# Designing a minibinder for a metal-sulfur cluster assembly factor

Our target is a metal-sulfur cluster assembly factor from the DPANN group, possibly one domain of a larger protein.

Target sequence: MISKENVIEALKQVFDPEIPVNVWDLGLIYDIQIREKDTVFLKMTMTSPACPFAGAIFANVEAKVKEITGAKKVEIEPTFDPPWNPETRMTPEGKAQMEMIR

Starting binder, an 83-residue helical minibinder: SRAARREALIRGVEYYFKFLLAMIPKRYREARRALREALEVVKRSRDLRRAIRIVRENIDRIPPEYRESVRAQLDEYERQIDQ

Folding the sequences together gives this model.
Amino acid sequence: MISKENVIEALKQVFDPEIPVNVWDLGLIYDIQIREKDTVFLKMTMTSPACPFAGAIFANVEAKVKEITGAKKVEIEPTFDPPWNPETRMTPEGKAQMEMIR
Amino acid sequence: SRAARREALIRGVEYYFKFLLAMIPKRYREARRALREALEVVKRSRDLRRAIRIVRENIDRIPPEYRESVRAQLDEYERQIDQ
């Protein structure tokens, strides 16, 4: 059975290449739904609408979530509604990691 | 492998077009139509060159502030196809 906790574990292993903090701690995940017992749906944003790595990051999230959870299908809906706000979206762990970088 | 690398590239291009659709405001109807067409080409035929061409030919219809980054990304994808 797919668990939300294992989805989050997978998300913590995917990193933004420009900001070396994982996509979960950056607050890029707006929604997680487990559908029909075998499908993970994610609503996900990026730190910038001009991010040149967005395609690769989404594909890596899909692959990692499948690997960790055993999901048959992962669907990611990119969104910018609401716009990403680092002051309100990052987890305490993400903020700590950002301070360690500078 | 070459096959795994190509599959990853196709998935990446598909998600990049989905990302552009999420980013571009609805009032840019012609740009969004071109992106949906390109996305269908990737999904249906996996013809990356054709899909990229559709987006490139419509670059002047996307918001001006995004044009440079989109053009650069399309160039990068074409480079990866050739490798």
């Amino acid at each position: 059975m797919i668990s939300k906790e294992n989805v989050i574990e997978a998300l913590k292993q995917v990193f933004d290449p420009e900001i070396p903090v994982n996509v979960w701690d950056l607050g890029l995940i707006y929604d997680i739904q487990i559908r029909e017992k075998d499908t993970v749906f994610l609503k996900m944003t990026m730190t910038s609408p001009a991010c040149p790595f967005a395609g690769a990051i989404f594909a890596n999230v899909e692959a990692k979530v499948k690997e960790i959870t055993g999901a048959k299908k992962v669907e990611i809906e990119p969104t910018f509604d609401p716009p990403w706000n680092p002051e309100t979206r990052m987890t305490p762990e993400g903020k700590a990691q950002m301070e360690m970088i500078r | 492998s070459r096959a795994a690398r190509r599959e990853a590239l196709i998935r990446g291009v598909e998600y990049y077009f989905k990302f552009l659709l999420a980013m571009i405001p609805k009032r840019y109807r012609e740009a969004r139509r071109a992106l949906r067409e390109a996305l269908e080409v990737v999904k249906r035929s996996r013809d990356l060159r054709r899909a990229i061409r559709i987006v490139r030919e419509n670059i002047d219809r996307i918001p001006p502030e995004y044009r440079e980054s989109v053009r650069a990304q399309l160039d990068e994808y074409e480079r990866q196809i050739d490798q």

Every structure and binding outcome here comes from computation, and none has been measured.

The starting binder rests its first helix against the target. Binder R11 forms a salt bridge with target E62, while binder Y15 hydrogen-bonds to E62 and packs against target F58, A59, E62 and I76. Binder F19 sits among target M46, P49, A54, F58 and F80. Binder K18 and A22 both meet target P78, and binder M23 lies against target P49 and F80.

Each candidate is an edit to the current lead, the best design so far, and is compared with it.

## 1. E57R

Binder E57, in helix 3, has no stable contact with the target. Is E57R worth pursuing for binding?

Not for binding, which is predicted to be about the same. Arginine finds no steady partner either, so the charge reversal probably lies too far from the interface to matter. The starting design remains the current lead.

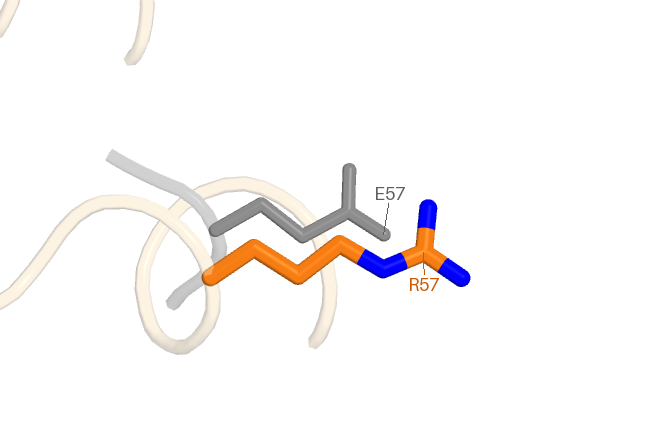
E57R, with no target residue near enough to draw; in the close-ups, the old side chain is gray, the new one orange and target residues blue. Throughout, dashed lines are the polar contacts of just the one model drawn; the description keeps to bonds found in a majority of the models.

## 2. G12S

Binder G12, in helix 1, just grazes target G55 and A59. Can we say that G12S outperforms the current lead?

We can; it is predicted to bind better. Serine lightly touches target G55, A56 and A59. It may fill a little space against these small residues, and replacing flexible glycine may steady the helix. G12S is carried forward.

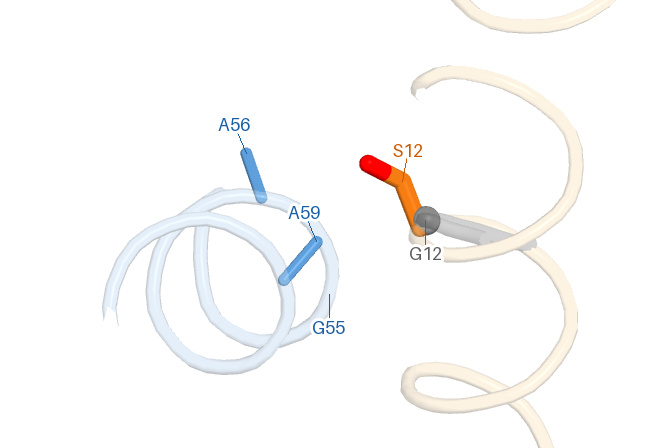
G12S beside target G55, A56 and A59.

## 3. Y15L

Binder Y15, in helix 1, packs against target F58, A59, E62 and I76 and hydrogen-bonds to E62. After Y15L, does the binder hold the target more or less avidly?

Far less avidly, the prediction suggests. Leucine keeps target F58 and A59 but loses I76 and both interactions with E62. It seems that hydrophobicity cannot replace tyrosine's reach and hydroxyl. Y15 stays.

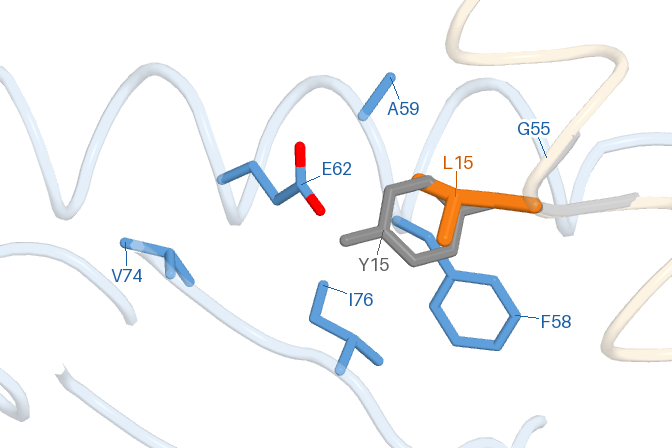
Y15L with target F58, A59, E62 and I76 among the surrounding residues.

## 4. Y16W

Binder Y16, in helix 1, brushes target C51 and G55. Does Y16W offer a binding gain worth pursuing?

No, predicted binding is essentially unchanged. Tryptophan only skims target G55, while binder S12 gains a hydrogen bond to the backbone of target A56. The larger ring apparently finds little extra surface to cover, and we keep Y16.

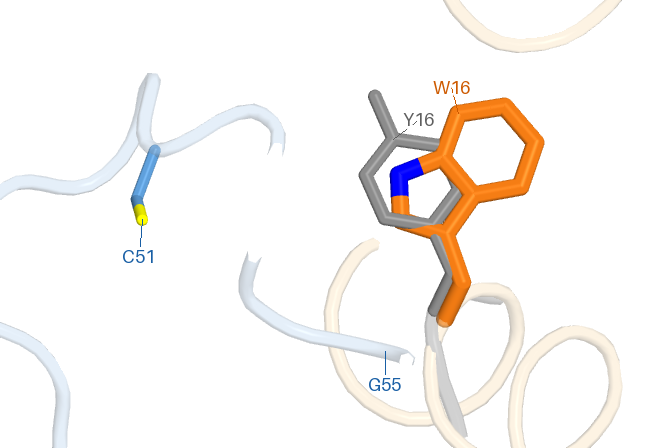
Y16W near target C51 and G55.

## 5. K18A

Binder K18, in helix 1, lies against target P78. Would it be fair to say that K18A beats the current lead?

No, it is predicted to bind worse. Alanine still meets target P78, so the contacts alone do not explain the loss. Lysine's long chain may cover the proline better, or its charge may help. K18 stays.

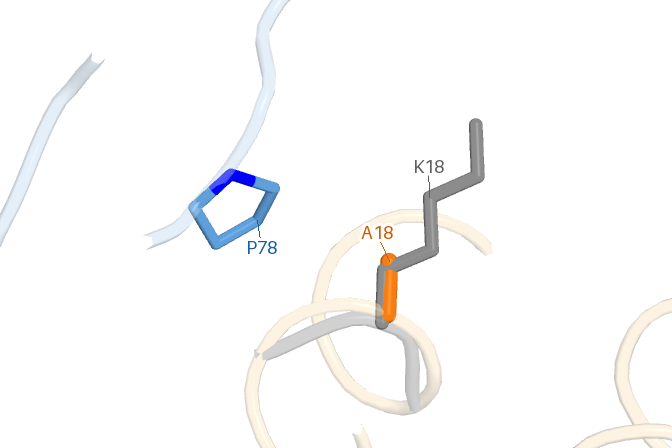
K18A next to target P78.

## 6. A8P

Binder A8, in helix 1, makes only glancing contact with target A59. Does A8P make binding more or less avid?

Apparently neither; modelled binding looks unchanged. Proline has no stable target contact, and binder S12 gains the hydrogen bond to target A56's backbone. Proline often disturbs helices, but alanine may have had little to lose here. The edit is not kept.

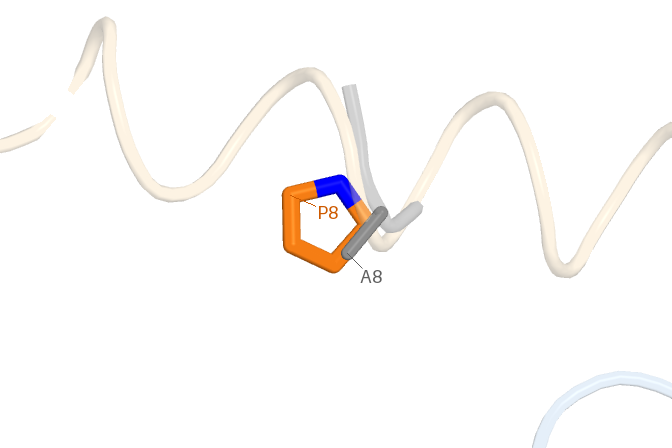
A8P, with no target residue close enough to appear.

## 7. A22I

Binder A22, in helix 1, sits against target P78. Is A22I worth taking further?

No, it is predicted to bind far worse. Isoleucine still meets target P78 and binder S12 hydrogen-bonds to target A56's backbone, but binder K18 loses its packing on P78. The branched side chain probably crowds a close approach between helix and target. A22 stays.

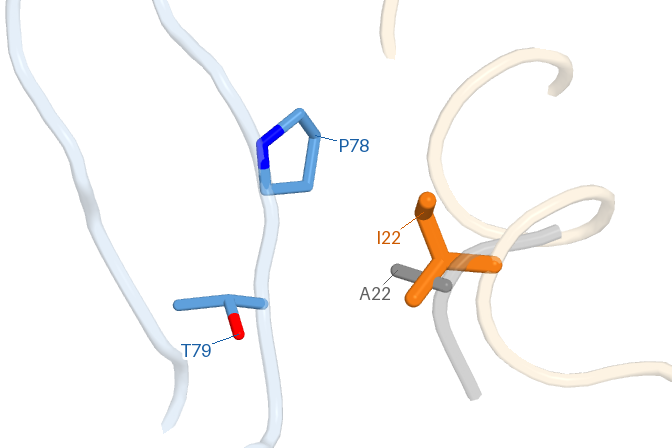
A22I beside target P78 and T79.

## 8. Y66R

Binder Y66, in helix 4, rests on target P49. Is it correct to expect Y66R to outperform the current lead?

No, predicted performance is on par. Arginine replaces the packing with a hydrogen bond to the backbone of target P49. The two interactions may be of similar worth, or both may matter little. We keep Y66.

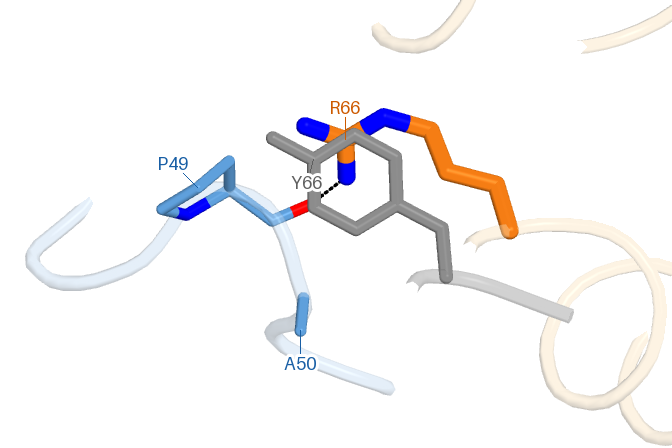
Y66R near target P49 and A50.

## 9. A22Y

We return to binder A22 and its contact with target P78. With A22Y, is the target bound more or less avidly?

Much less avidly, by prediction. Tyrosine packs against target P78, T79 and F80 and hydrogen-bonds to T79 and the F80 backbone. Binder S12 also bonds to target A56's backbone. Yet binder K18 loses target P78, just as with isoleucine. Bulk at position 22 likely disturbs how the helix sits, at a cost the added contacts cannot repay. A22 stays.

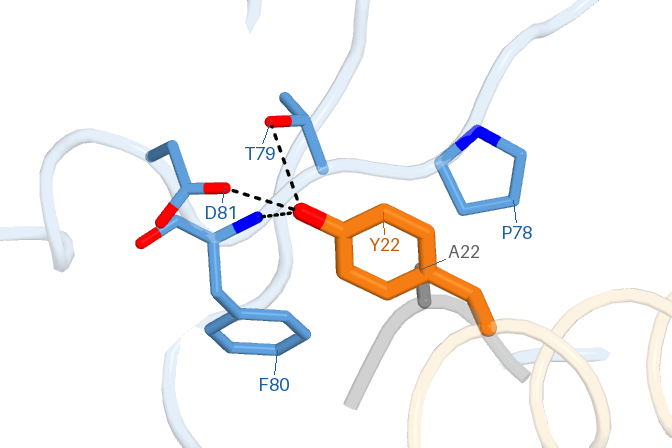
A22Y alongside target P78, T79, F80 and D81.

## 10. S12Y

Binder S12 lightly touches target G55, A56 and A59 from helix 1. Is S12Y worth pursuing for binding?

No, its predicted binding is worse. Tyrosine packs against all three, and binder Y15 gains contact with target G55, so no lost contact explains the result. Perhaps this tight spot has room for serine but takes a ring only with strain. We keep S12.

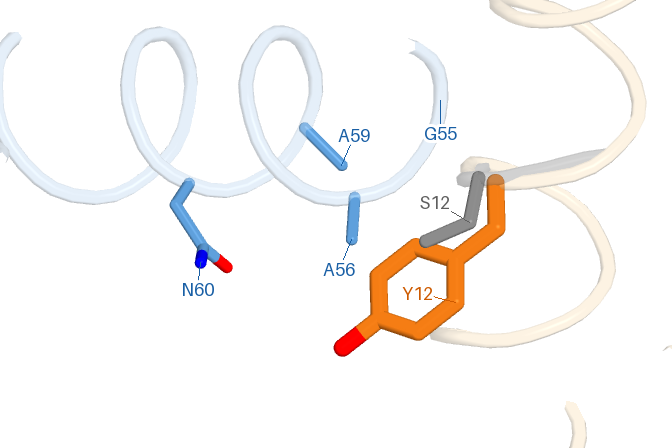
S12Y facing target G55, A56, A59 and N60.

## 11. Y15N

Binder Y15 spans target F58, A59, E62 and I76, with its hydrogen bond to E62. Can we claim that Y15N outperforms the current lead?

We cannot; it is predicted to bind far worse. No reliable bound arrangement emerges, so we cannot describe new contacts. Asparagine is polar and leucine hydrophobic, and both fall short, which suggests a need for tyrosine's combination of length, ring and hydroxyl. Y15 stays.

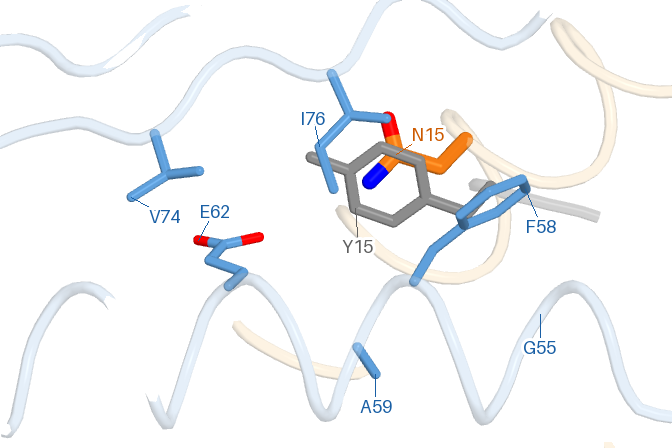
Y15N shown with target residues including F58, A59, E62 and I76.

## 12. A8F

Binder A8 only grazes target A59 from helix 1. After A8F, is binding more or less avid?

More avid, the model suggests. Phenylalanine packs against target A56, A59 and N60. Its broad ring probably covers a patch of the target helix that alanine leaves exposed. The current lead now carries A8F/G12S.

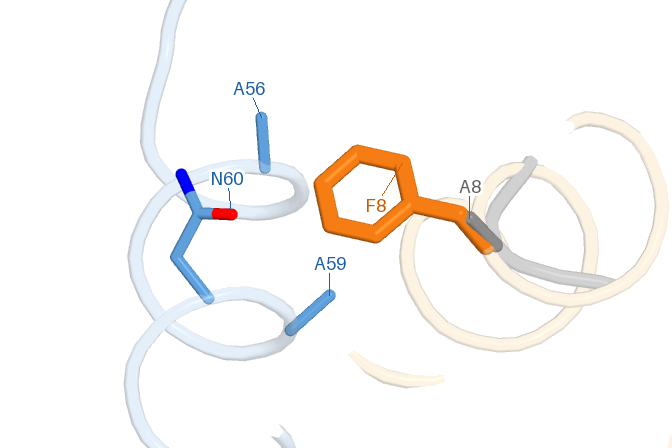
A8F beside target A56, A59 and N60.

## 13. F8V

Binder F8 now lies across target A56, A59 and N60. Is F8V an edit worth pursuing?

No, binding is predicted to be far worse. Valine merely brushes target A59, although binder S12 now packs against target G55. Valine seems too short to cover the patch, and its branching near the backbone suits helices poorly. F8 stays.

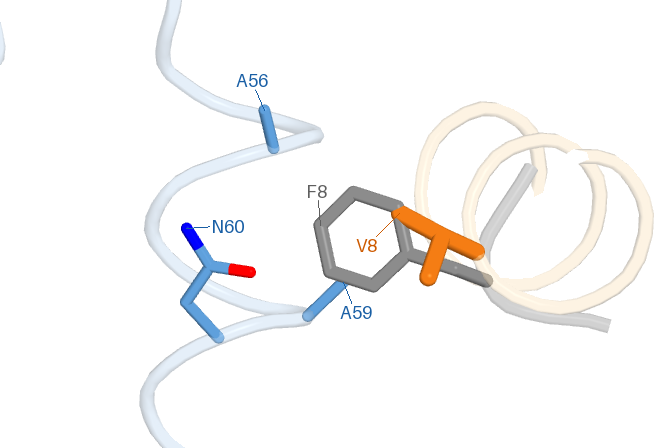
F8V opposite target A56, A59 and N60.

## 14. Q73M

Binder Q73, in helix 4, skims target P52 and F53. Would we be justified in saying that Q73M beats the current lead?

No, the two are predicted to be about level. Methionine packs against target P52 but gives up the light touch on F53. This small exchange at the interface's edge seems to count for little, and we keep Q73.

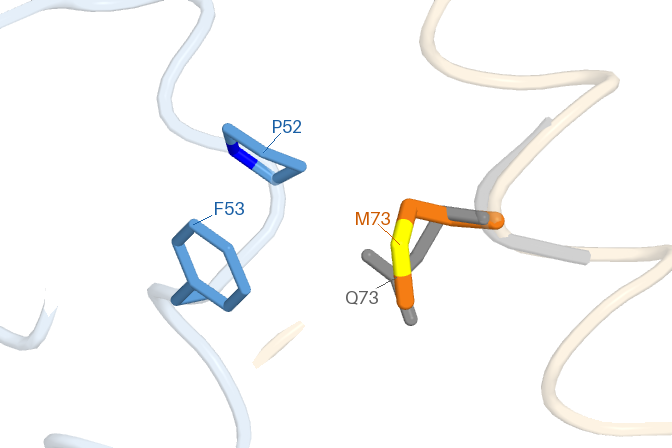
Q73M near target P52 and F53.

## 15. F19L

In the current lead, binder F19 in helix 1 nestles among target M46, P49, A54, F58, P78 and F80. Does F19L bind more or less avidly?

Less avidly, according to the prediction. Leucine retains target A54, F58, P78 and F80 but loses M46 and P49. The smaller side chain probably leaves part of this hydrophobic pocket unfilled. F19 stays.

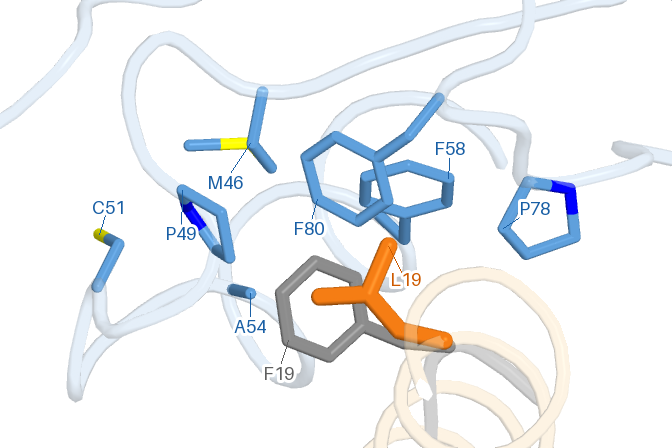
F19L among target residues including M46, P49, A54, F58, P78 and F80.

## 16. F8Y

Binder F8 covers target A56, A59 and N60, and F8Y adds a hydroxyl to its ring. Is this worth pursuing for binding?

No, it is expected to bind worse. Tyrosine packs against target A59 and N60 and hydrogen-bonds to N60, but loses A56. Farther along the helix, binder F19 and M23 both lose target F80. Accommodating the hydroxyl may shift the helix, trading useful packing for one polar contact. We keep F8.

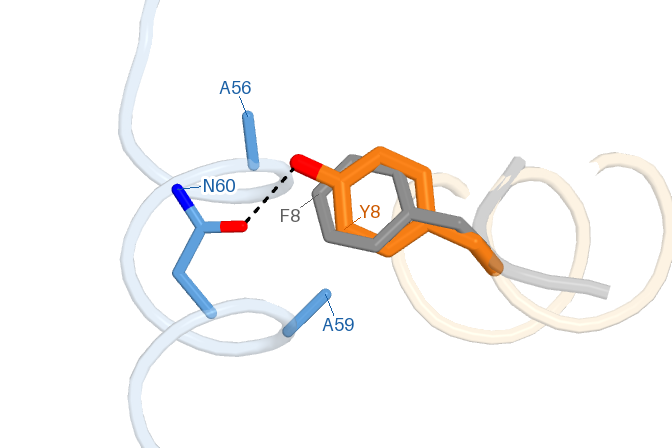
F8Y next to target A56, A59 and N60.

## 17. K18I

Binder K18 rests against target P78 from helix 1. Is it correct to say that K18I outperforms the current lead?

No, it is predicted to underperform. Isoleucine, like alanine, preserves the contact with target P78, so again the contacts give no explanation. Both lack lysine's length and positive charge, and these candidates cannot tell us which matters. K18 stays.

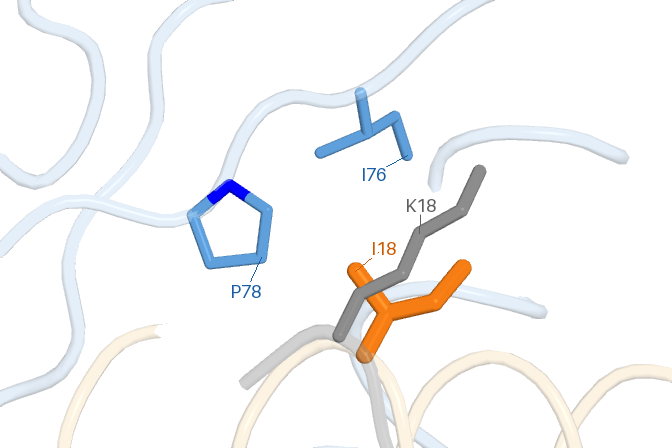
K18I beside target I76 and P78.

## The best design and what the target wants

The best design is candidate 12, carrying A8F/G12S. It is predicted to bind far better than the starting design, and its interface is modelled with confidence.

Final sequence: SRAARREFLIRSVEYYFKFLLAMIPKRYREARRALREALEVVKRSRDLRRAIRIVRENIDRIPPEYRESVRAQLDEYERQIDQ

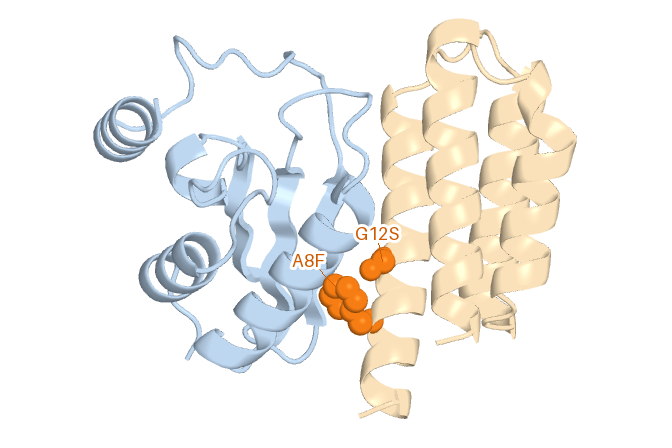
The final complex, with the target pale blue, the binder pale orange and the side chains that differ from the start as orange spheres.

The predictions favor an interface carried by binder helix 1, with three well-fitted aromatic residues. Position 8 prefers phenylalanine over target A56, A59 and N60. Position 15 prefers tyrosine, which spans target F58, A59 and I76 and hydrogen-bonds to E62. Position 19 prefers phenylalanine, reaching target M46 and P49 as well as the rest of its hydrophobic pocket.

Between and beyond these rings, the predictions favor small residues: serine at binder position 12, facing target G55, A56 and A59, and alanine at position 22, against target P78. Binder position 18 does best with long, charged lysine among the residues tried. Binder R11's salt bridge to target E62 and binder M23's packing on target P49 and F80 persist in the final model, though neither position is tested by an edit. The edits at binder positions 16, 57, 66 and 73 make little predicted difference.

The predictions argue against shrinking the three key rings, adding a hydroxyl at position 8, or placing bulk at positions 12 and 22. On this target, an added contact or hydrogen bond seems to help only when the rest of the helix keeps its fit.